# Building a binder for an ASCH domain-containing protein, change by change

Target, ASCH domain-containing protein from *Streptomyces* (possibly one domain of it): MKALTVHQPWADAIAYGGKRIENRSWTPPAAAVGSTILIHAGKTFDPTARFVITDWKALDNWPDARGAIIATAVLAGHHRADGCCAPWGDARGHHWQLTDVQPLTEPVPCRGAQRLWTPGVAVQAIRTA

Starting design, a 63-residue minibinder: SREERVAALVRLARSPSLRPETREALHAFFSRTYGVPAGEPELWPQLPDEAIERAERAIAALR

Here is the predicted structure of the unmutated complex.
Amino acid sequence: MKALTVHQPWADAIAYGGKRIENRSWTPPAAAVGSTILIHAGKTFDPTARFVITDWKALDNWPDARGAIIATAVLAGHHRADGCCAPWGDARGHHWQLTDVQPLTEPVPCRGAQRLWTPGVAVQAIRTA
Amino acid sequence: SREERVAALVRLARSPSLRPETREALHAFFSRTYGVPAGEPELWPQLPDEAIERAERAIAALR
Repeated sequence: MKALTVHQPWADAIAYGGKRIENRSWTPPAAAVGSTILIHAGKTFDPTARFVITDWKALDNWPDARGAIIATAVLAGHHRADGCCAPWGDARGHHWQLTDVQPLTEPVPCRGAQRLWTPGVAVQAIRTA
Repeated sequence: SREERVAALVRLARSPSLRPETREALHAFFSRTYGVPAGEPELWPQLPDEAIERAERAIAALR
């Protein structure tokens, strides 16, 4: 099972905030489409998010886990950005479409990596609510 | 008016009282979400009203 590292608060926005479009400059491998991926919260915070996420009370109450797997999602598809998918989609690059997002009951600490990567943690230890 | 709101945002983006990290985040927001080149405030009139409103709200809160 592959993982994708996402900066905060975008990782929490996926898990708890209804974000279903993830922005990447690259497309996923064809084999990953239709598969379940792990959402890994990285160590970095993106301050631009406060301009996109308008419910700051919700944002400030999210767990803000860092260096941990926090959710599972199905990578349902992707498309090139074309002025679509507001407010989550960027103007350029590729929009990855996520469905069936399931927050974990408890974050699983682990290091992240670039692109789609395979975590060293046992998949069966990952539990969703 | 919209013109007055955009002009105020341009003045604020150039103001030394705006924290540098907030200014950078504002430029990144316009550039990434709406495709308006960073650091070119003369192009901000092309932004939708939603973008202007979000920028105003965030800056008022972040100072």

The structures and binding effects described here are all computed, and none should be taken as an experimental result.

## Round 1: T33->V + R54->T

T33, on the binder's helix 2, made only glancing contact with the target's V52, P87, G89, D90 and A91. R54, on the binder's helix 4, lay against T54 in a target loop. Predicted affinity decreased sharply, so the starting design remained the working design. The model gave no reliable placement for this variant, so its new contacts are unknown. One plausible factor is that threonine is shorter than arginine and carries no charge, but the two changes were not separated.

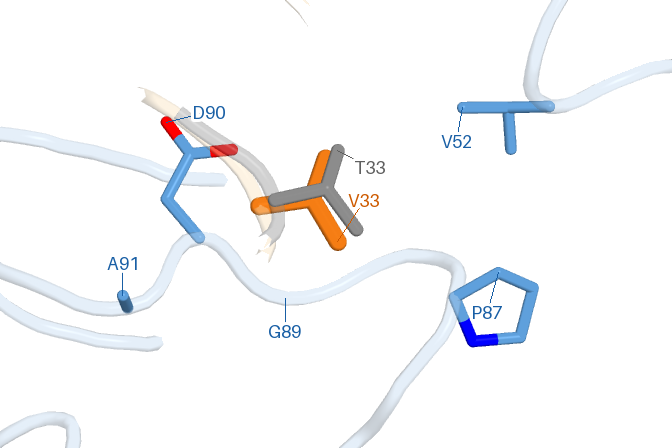
Close-up of T33->V, with the old side chain in gray, the new one in orange and the target's V52, P87, G89, D90 and A91 in blue. The close-ups each come from a single predicted structure, whose polar contacts are dashed; the description keeps to bonds found in a majority of the models.

## Round 2: V6->I + T33->V + A58->V

V6, on the binder's helix 1, had no steady contact with the target. T33 touched the loop around P87 only lightly, while A58, on helix 4, sat against the target helix residues F51 and W56. Computed binding went up, and all three changes were carried forward. I6 still had no steady contact, V33 now rested on P87, and V58 kept F51 and W56. The extra greasy surface at 33 and 58 probably suited these neighbors, though the gain belongs to the set. V33 had also been present in round 1, which directs some suspicion there toward R54->T.

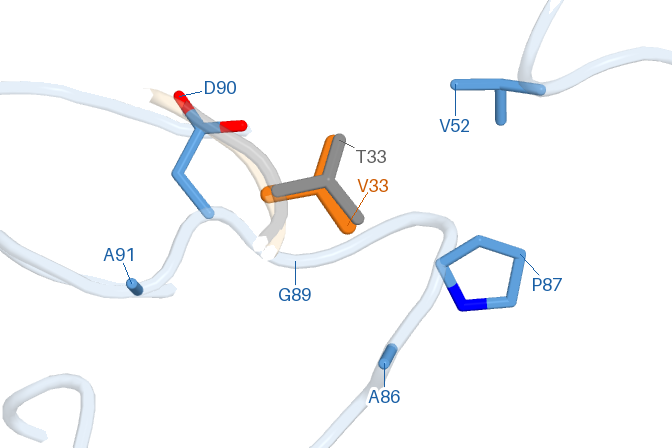
Close-up of T33->V, with the target's V52, A86, P87, G89, D90 and A91.

## Round 3: T22->V + F29->L

Both residues were on the binder's helix 2. T22 just grazed the target's F51, whereas F29 pressed against F51 and V52. The result was a large drop in predicted affinity, and the working design did not change. No trustworthy pose emerged to show what V22 and L29 did. Leucine is still hydrophobic but lacks phenylalanine's aromatic ring, which may have mattered beside F51. The part played by T22->V is unknown.

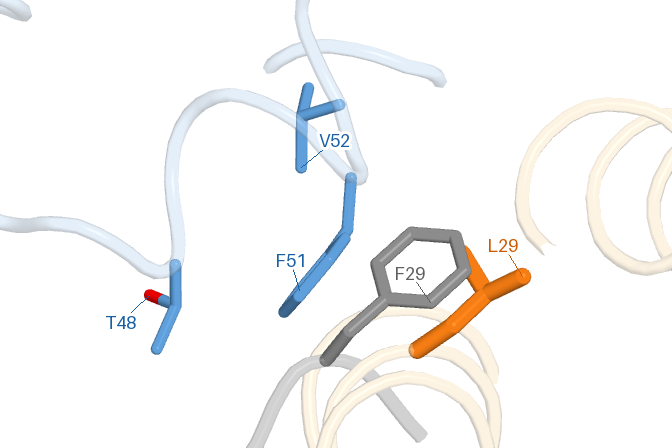
Close-up of F29->L, with the target's T48, F51 and V52.

## Round 4: L26->V + V33->Q + R57->H

L26 covered the target's F51, V33 sat on P87, and R57, on the binder's helix 4, brushed T54. Computed binding went down steeply with these three together, and none was kept. The predicted pose was too uncertain to read contacts from. A polar glutamine replacing valine beside P87 is one likely cost, but the smaller side chain at 26 could have contributed as well.

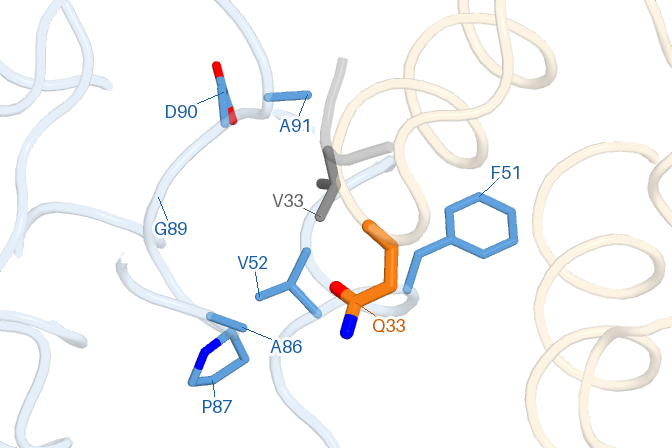
Close-up of V33->Q, with the target's F51, V52, A86, P87, G89, D90 and A91.

## Round 5: R32->F + A55->I

R32, on helix 2, did several jobs: its side chain formed a salt bridge with the target's D46 and lay against T48, while its backbone hydrogen-bonded to the backbone of A91. A55, on helix 4, only skimmed F51. Predicted affinity fell heavily, leaving the working design as it was. The variant's arrangement could not be modelled with confidence. Phenylalanine has no charge to pair with D46, which probably hurt, although the larger residue at 55 was changed at the same time.

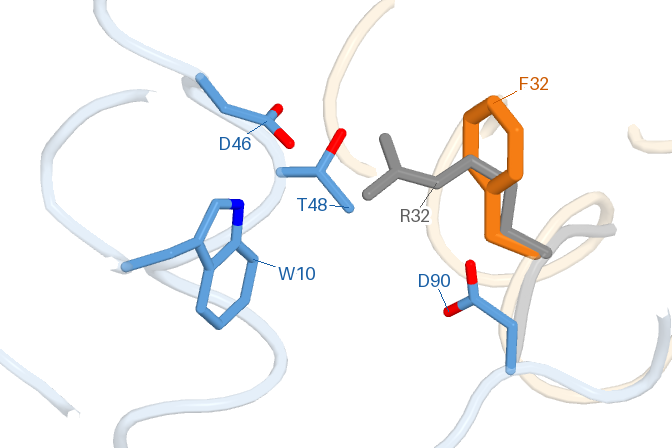
Close-up of R32->F, with the variant laid onto the earlier design's pose and the target's W10, D46, T48 and D90 shown.

## Round 6: T22->R + L26->M

Here T22 had its slight contact with F51, and L26 its firmer one with the same residue. Computed binding dropped by a wide margin, and the working design stood. This time the pose was readable. M26 still covered F51, but R22 found no steady partner. Elsewhere, the binder's A25 lost its contact with P47 and L62 lost W56. Those losses may explain part of the fall, but not which change caused them.

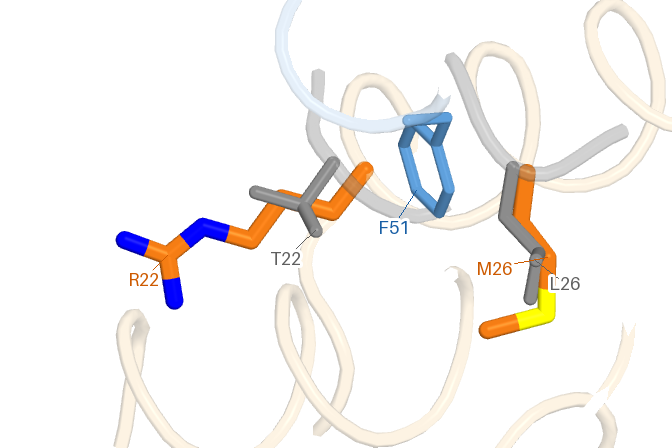
Close-up of L26->M and T22->R, with the target's F51.

## Round 7: S31->P + A55->V

S31, on helix 2, used its backbone to hydrogen-bond to R92 in a target loop; A55 again merely skirted F51. Predicted affinity decreased greatly, and neither change was carried forward. The modelled complex was not dependable enough to give new contacts. Proline tends to disrupt helices, so it may have disturbed the backbone at 31, with the role of V55 left open.

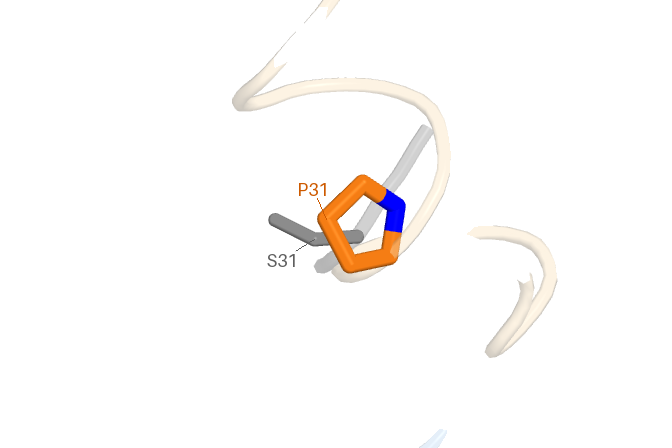
Close-up of S31->P, where no target residue is close enough to be drawn.

## Round 8: A28->Y + A61->W

Two small residues gave way to large aromatic ones. A28, on helix 2, had rested on the target's T48, and A61, on helix 4, on W56. Together they brought a severe loss of computed binding, and the working design kept both alanines. Without a reliable pose, the fate of the new rings is unclear. Crowding is the likeliest explanation, since alanine leaves little room for such large replacements in a close interface.

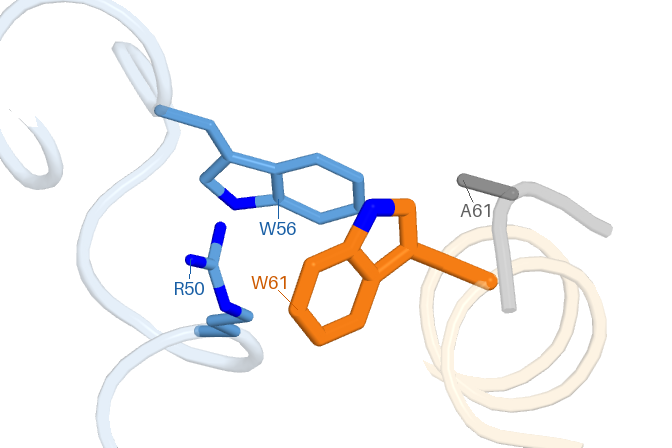
Close-up of A61->W, with the target's R50 and W56.

## Round 9: S31->D + V33->Y

S31 still held R92 through its backbone, and V33 lay on P87. Predicted affinity increased, and both changes joined the working design. D31 kept the backbone hydrogen bond and added a salt bridge with R92. Y33 moved its contacts to V52, G89 and D90. The side chain of R54 also shifted, hydrogen-bonding to the backbone of R50 and F51 instead of V52. The new pairing of opposite charges at R92 is a likely contributor, but Y33 arrived alongside it.

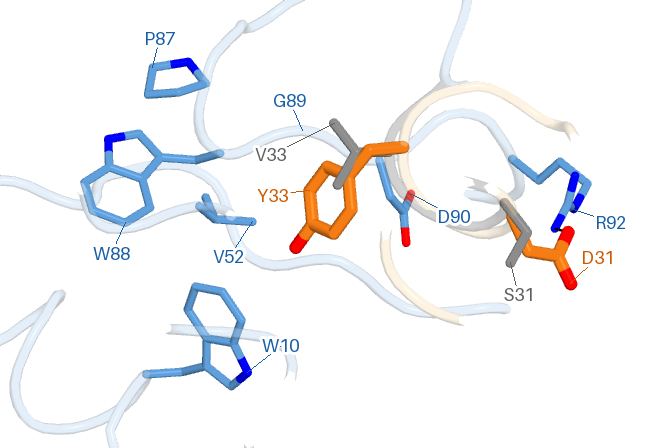
Close-up of V33->Y and S31->D, with the target's W10, V52, P87, W88, G89, D90 and R92.

## Round 10: E24->R + D31->S

E24, on helix 2, had no steady contact with the target, while D31 held R92 through both its backbone and its charge. Computed binding went down, though less drastically than in many earlier rounds, and the working design retained E24 and D31. S31 kept only the backbone hydrogen bond; R24 touched nothing steadily. Around them, R57 gained contacts with T54 and W56, while L62 lost W56. Losing the salt bridge with R92 probably cost something, but E24->R had not been tested apart from it.

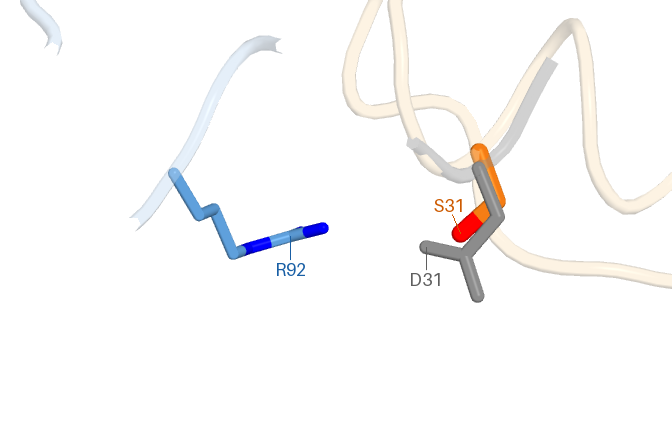
Close-up of D31->S, with the target's R92.

## Round 11: Y33->L + A55->F

Y33 lay against V52, G89 and D90, and A55 remained at the edge of F51. Predicted affinity took a large fall, so Y33 and A55 stayed. The model did not settle on a believable position for the variant. Leucine is hydrophobic but has neither tyrosine's ring nor its polar group, which may be why it did not substitute well. The bulk of F55 is an equally open possibility.

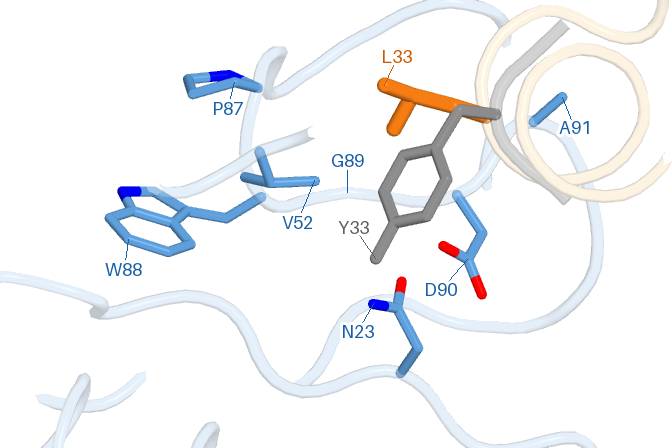
Close-up of Y33->L, with the target's N23, V52, P87, W88, G89, D90 and A91.

## Round 12: R32->K + V58->Q

R32 had its salt bridge with D46, its contact with T48 and its backbone link to A91. V58 covered F51 and W56. Computed binding went down far, and the working design was unchanged. K32 preserved the salt bridge and the backbone link but lost T48. Q58 stayed on F51 and W56, even adding a hydrogen bond to W56, while R54 lost contacts with R50 and T54. Positive charge at 32 was apparently not enough to offset the other losses, whichever change set them off.

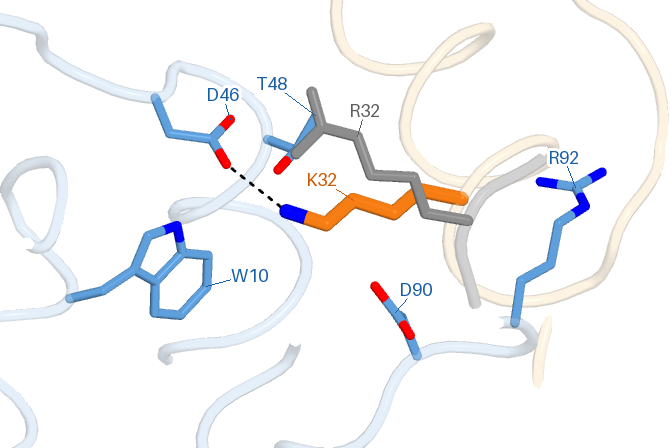
Close-up of R32->K, with the target's W10, D46, T48, D90 and R92.

## Round 13: A25->W + A55->I + L62->N

A25, on helix 2, nestled against P47, T48 and F51. A55 was near F51, and L62, on helix 4, met W56. Predicted affinity plunged, and all three original residues were kept. The variant's contacts could not be modelled reliably. Tryptophan is much larger than alanine and may not have fitted at 25, but a polar asparagine facing W56 could also have done harm.

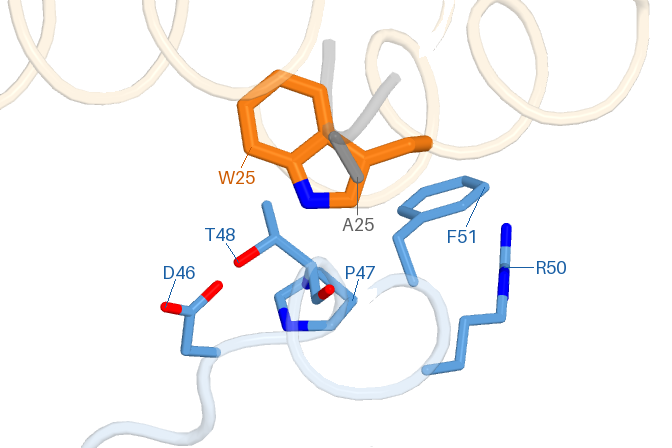
Close-up of A25->W, with the target's D46, P47, T48, R50 and F51.

## Round 14: A25->I + R32->H + G35->E

A25 and R32 held the contacts already described, and G35, in a binder loop, came lightly up to A91 and R92. This combination produced another steep decline in computed binding, and nothing was carried forward. Again, no firm pose was available. Histidine is shorter than arginine and often uncharged, so a weaker hold on D46 is a reasonable suspicion, not an isolated cause.

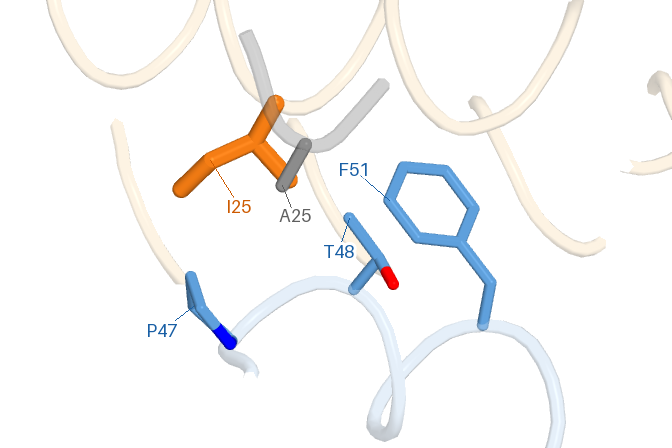
Close-up of A25->I, with the target's P47, T48 and F51.

## Round 15: E24->R + R57->E

Neither E24 on helix 2 nor R57 on helix 4 had a steady contact with the target in the working design. Predicted affinity rose, and both changes were adopted. R24 and E57 made no steady contact either, so the interface does not explain the gain. R24 had been part of round 10's decline, which makes the loss of D31 the stronger suspect there.

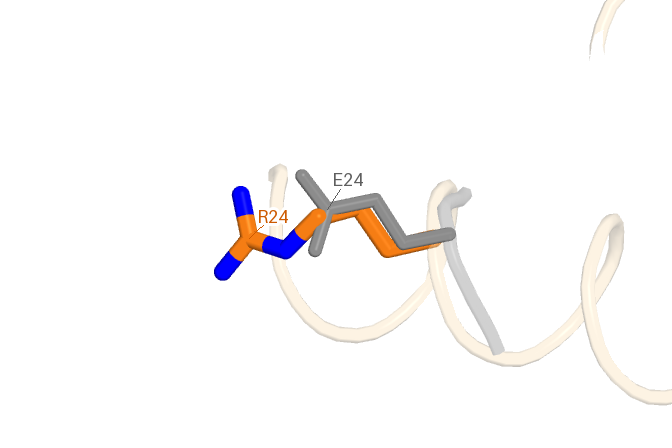
Close-up of E24->R, where no target residue is close enough to be drawn.

## Round 16: L26->V + D31->E + Y33->N

L26 covered F51, D31 held R92 by backbone and charge, and Y33 lay against V52, G89 and D90. Computed binding fell sharply, and the working design kept its residues. The new side chains could not be placed with confidence. Asparagine lacks tyrosine's ring, a probable loss near V52, but three changes at once prevent a firm assignment.

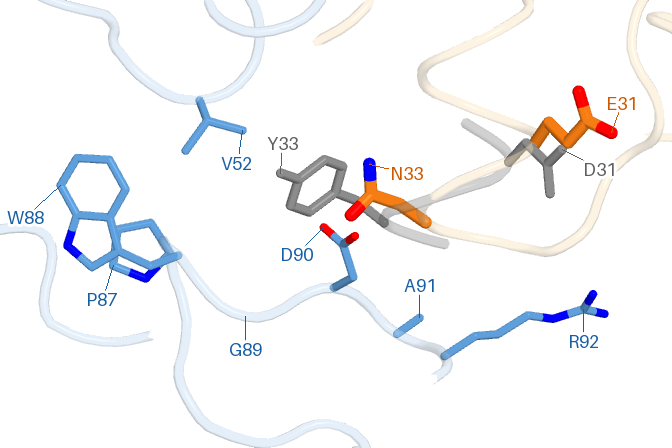
Close-up of Y33->N and D31->E, with the target's V52, P87, W88, G89, D90, A91 and R92.

## The final design

The working design after round 15 was the overall best, with predicted affinity far above the start. It carried V6->I, E24->R, S31->D, T33->Y, R57->E and A58->V.

Final design: SREERIAALVRLARSPSLRPETRRALHAFFDRYYGVPAGEPELWPQLPDEAIERAEEVIAALR

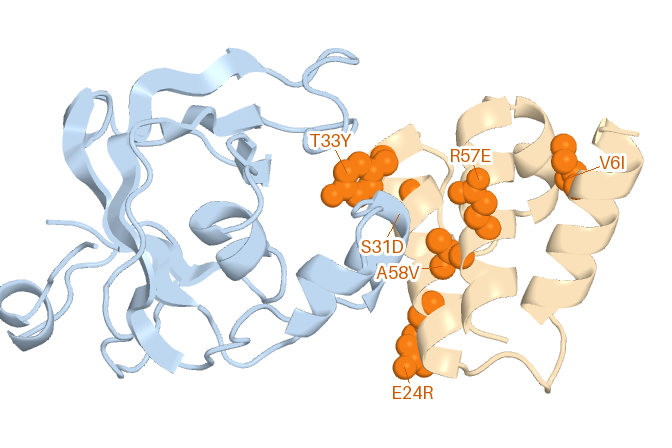
The whole final complex, with the target in pale blue, the binder in pale orange and the side chains that differ from the start as orange spheres.

## What this target wants from a binder

The predictions favor a hydrophobic face on helices 2 and 4, set against the target's F51 and W56. L26, F29, V58, I59, A61 and L62 supplied it, with A25 reaching P47 and T48 as well. Valine at 58 came in with a gain, while every replacement tried at 26, 29 and 62 came with a large loss. I59 was never varied.

Charge matters at the edges. Arginine at 32 met D46 and T48, and phenylalanine, lysine and histidine there all accompanied large declines. Aspartate at 31 paired with R92; serine was less favorable, and glutamate, despite its like charge, appeared only in a poor combination. Arginine at 54 reached the backbone of the target's R50, F51 and I53. At 33, tyrosine is the best-supported choice beside V52, G89 and D90, ahead of valine, with leucine, glutamine and asparagine all in losing sets.

The predictions advise against large residues at 25, 28, 55 and 61, proline at 31, and polar residues at 58 or 62. These cautions are provisional, because every round combined changes. The paired charges R24 and E57 are favored too, for reasons the contacts do not reveal.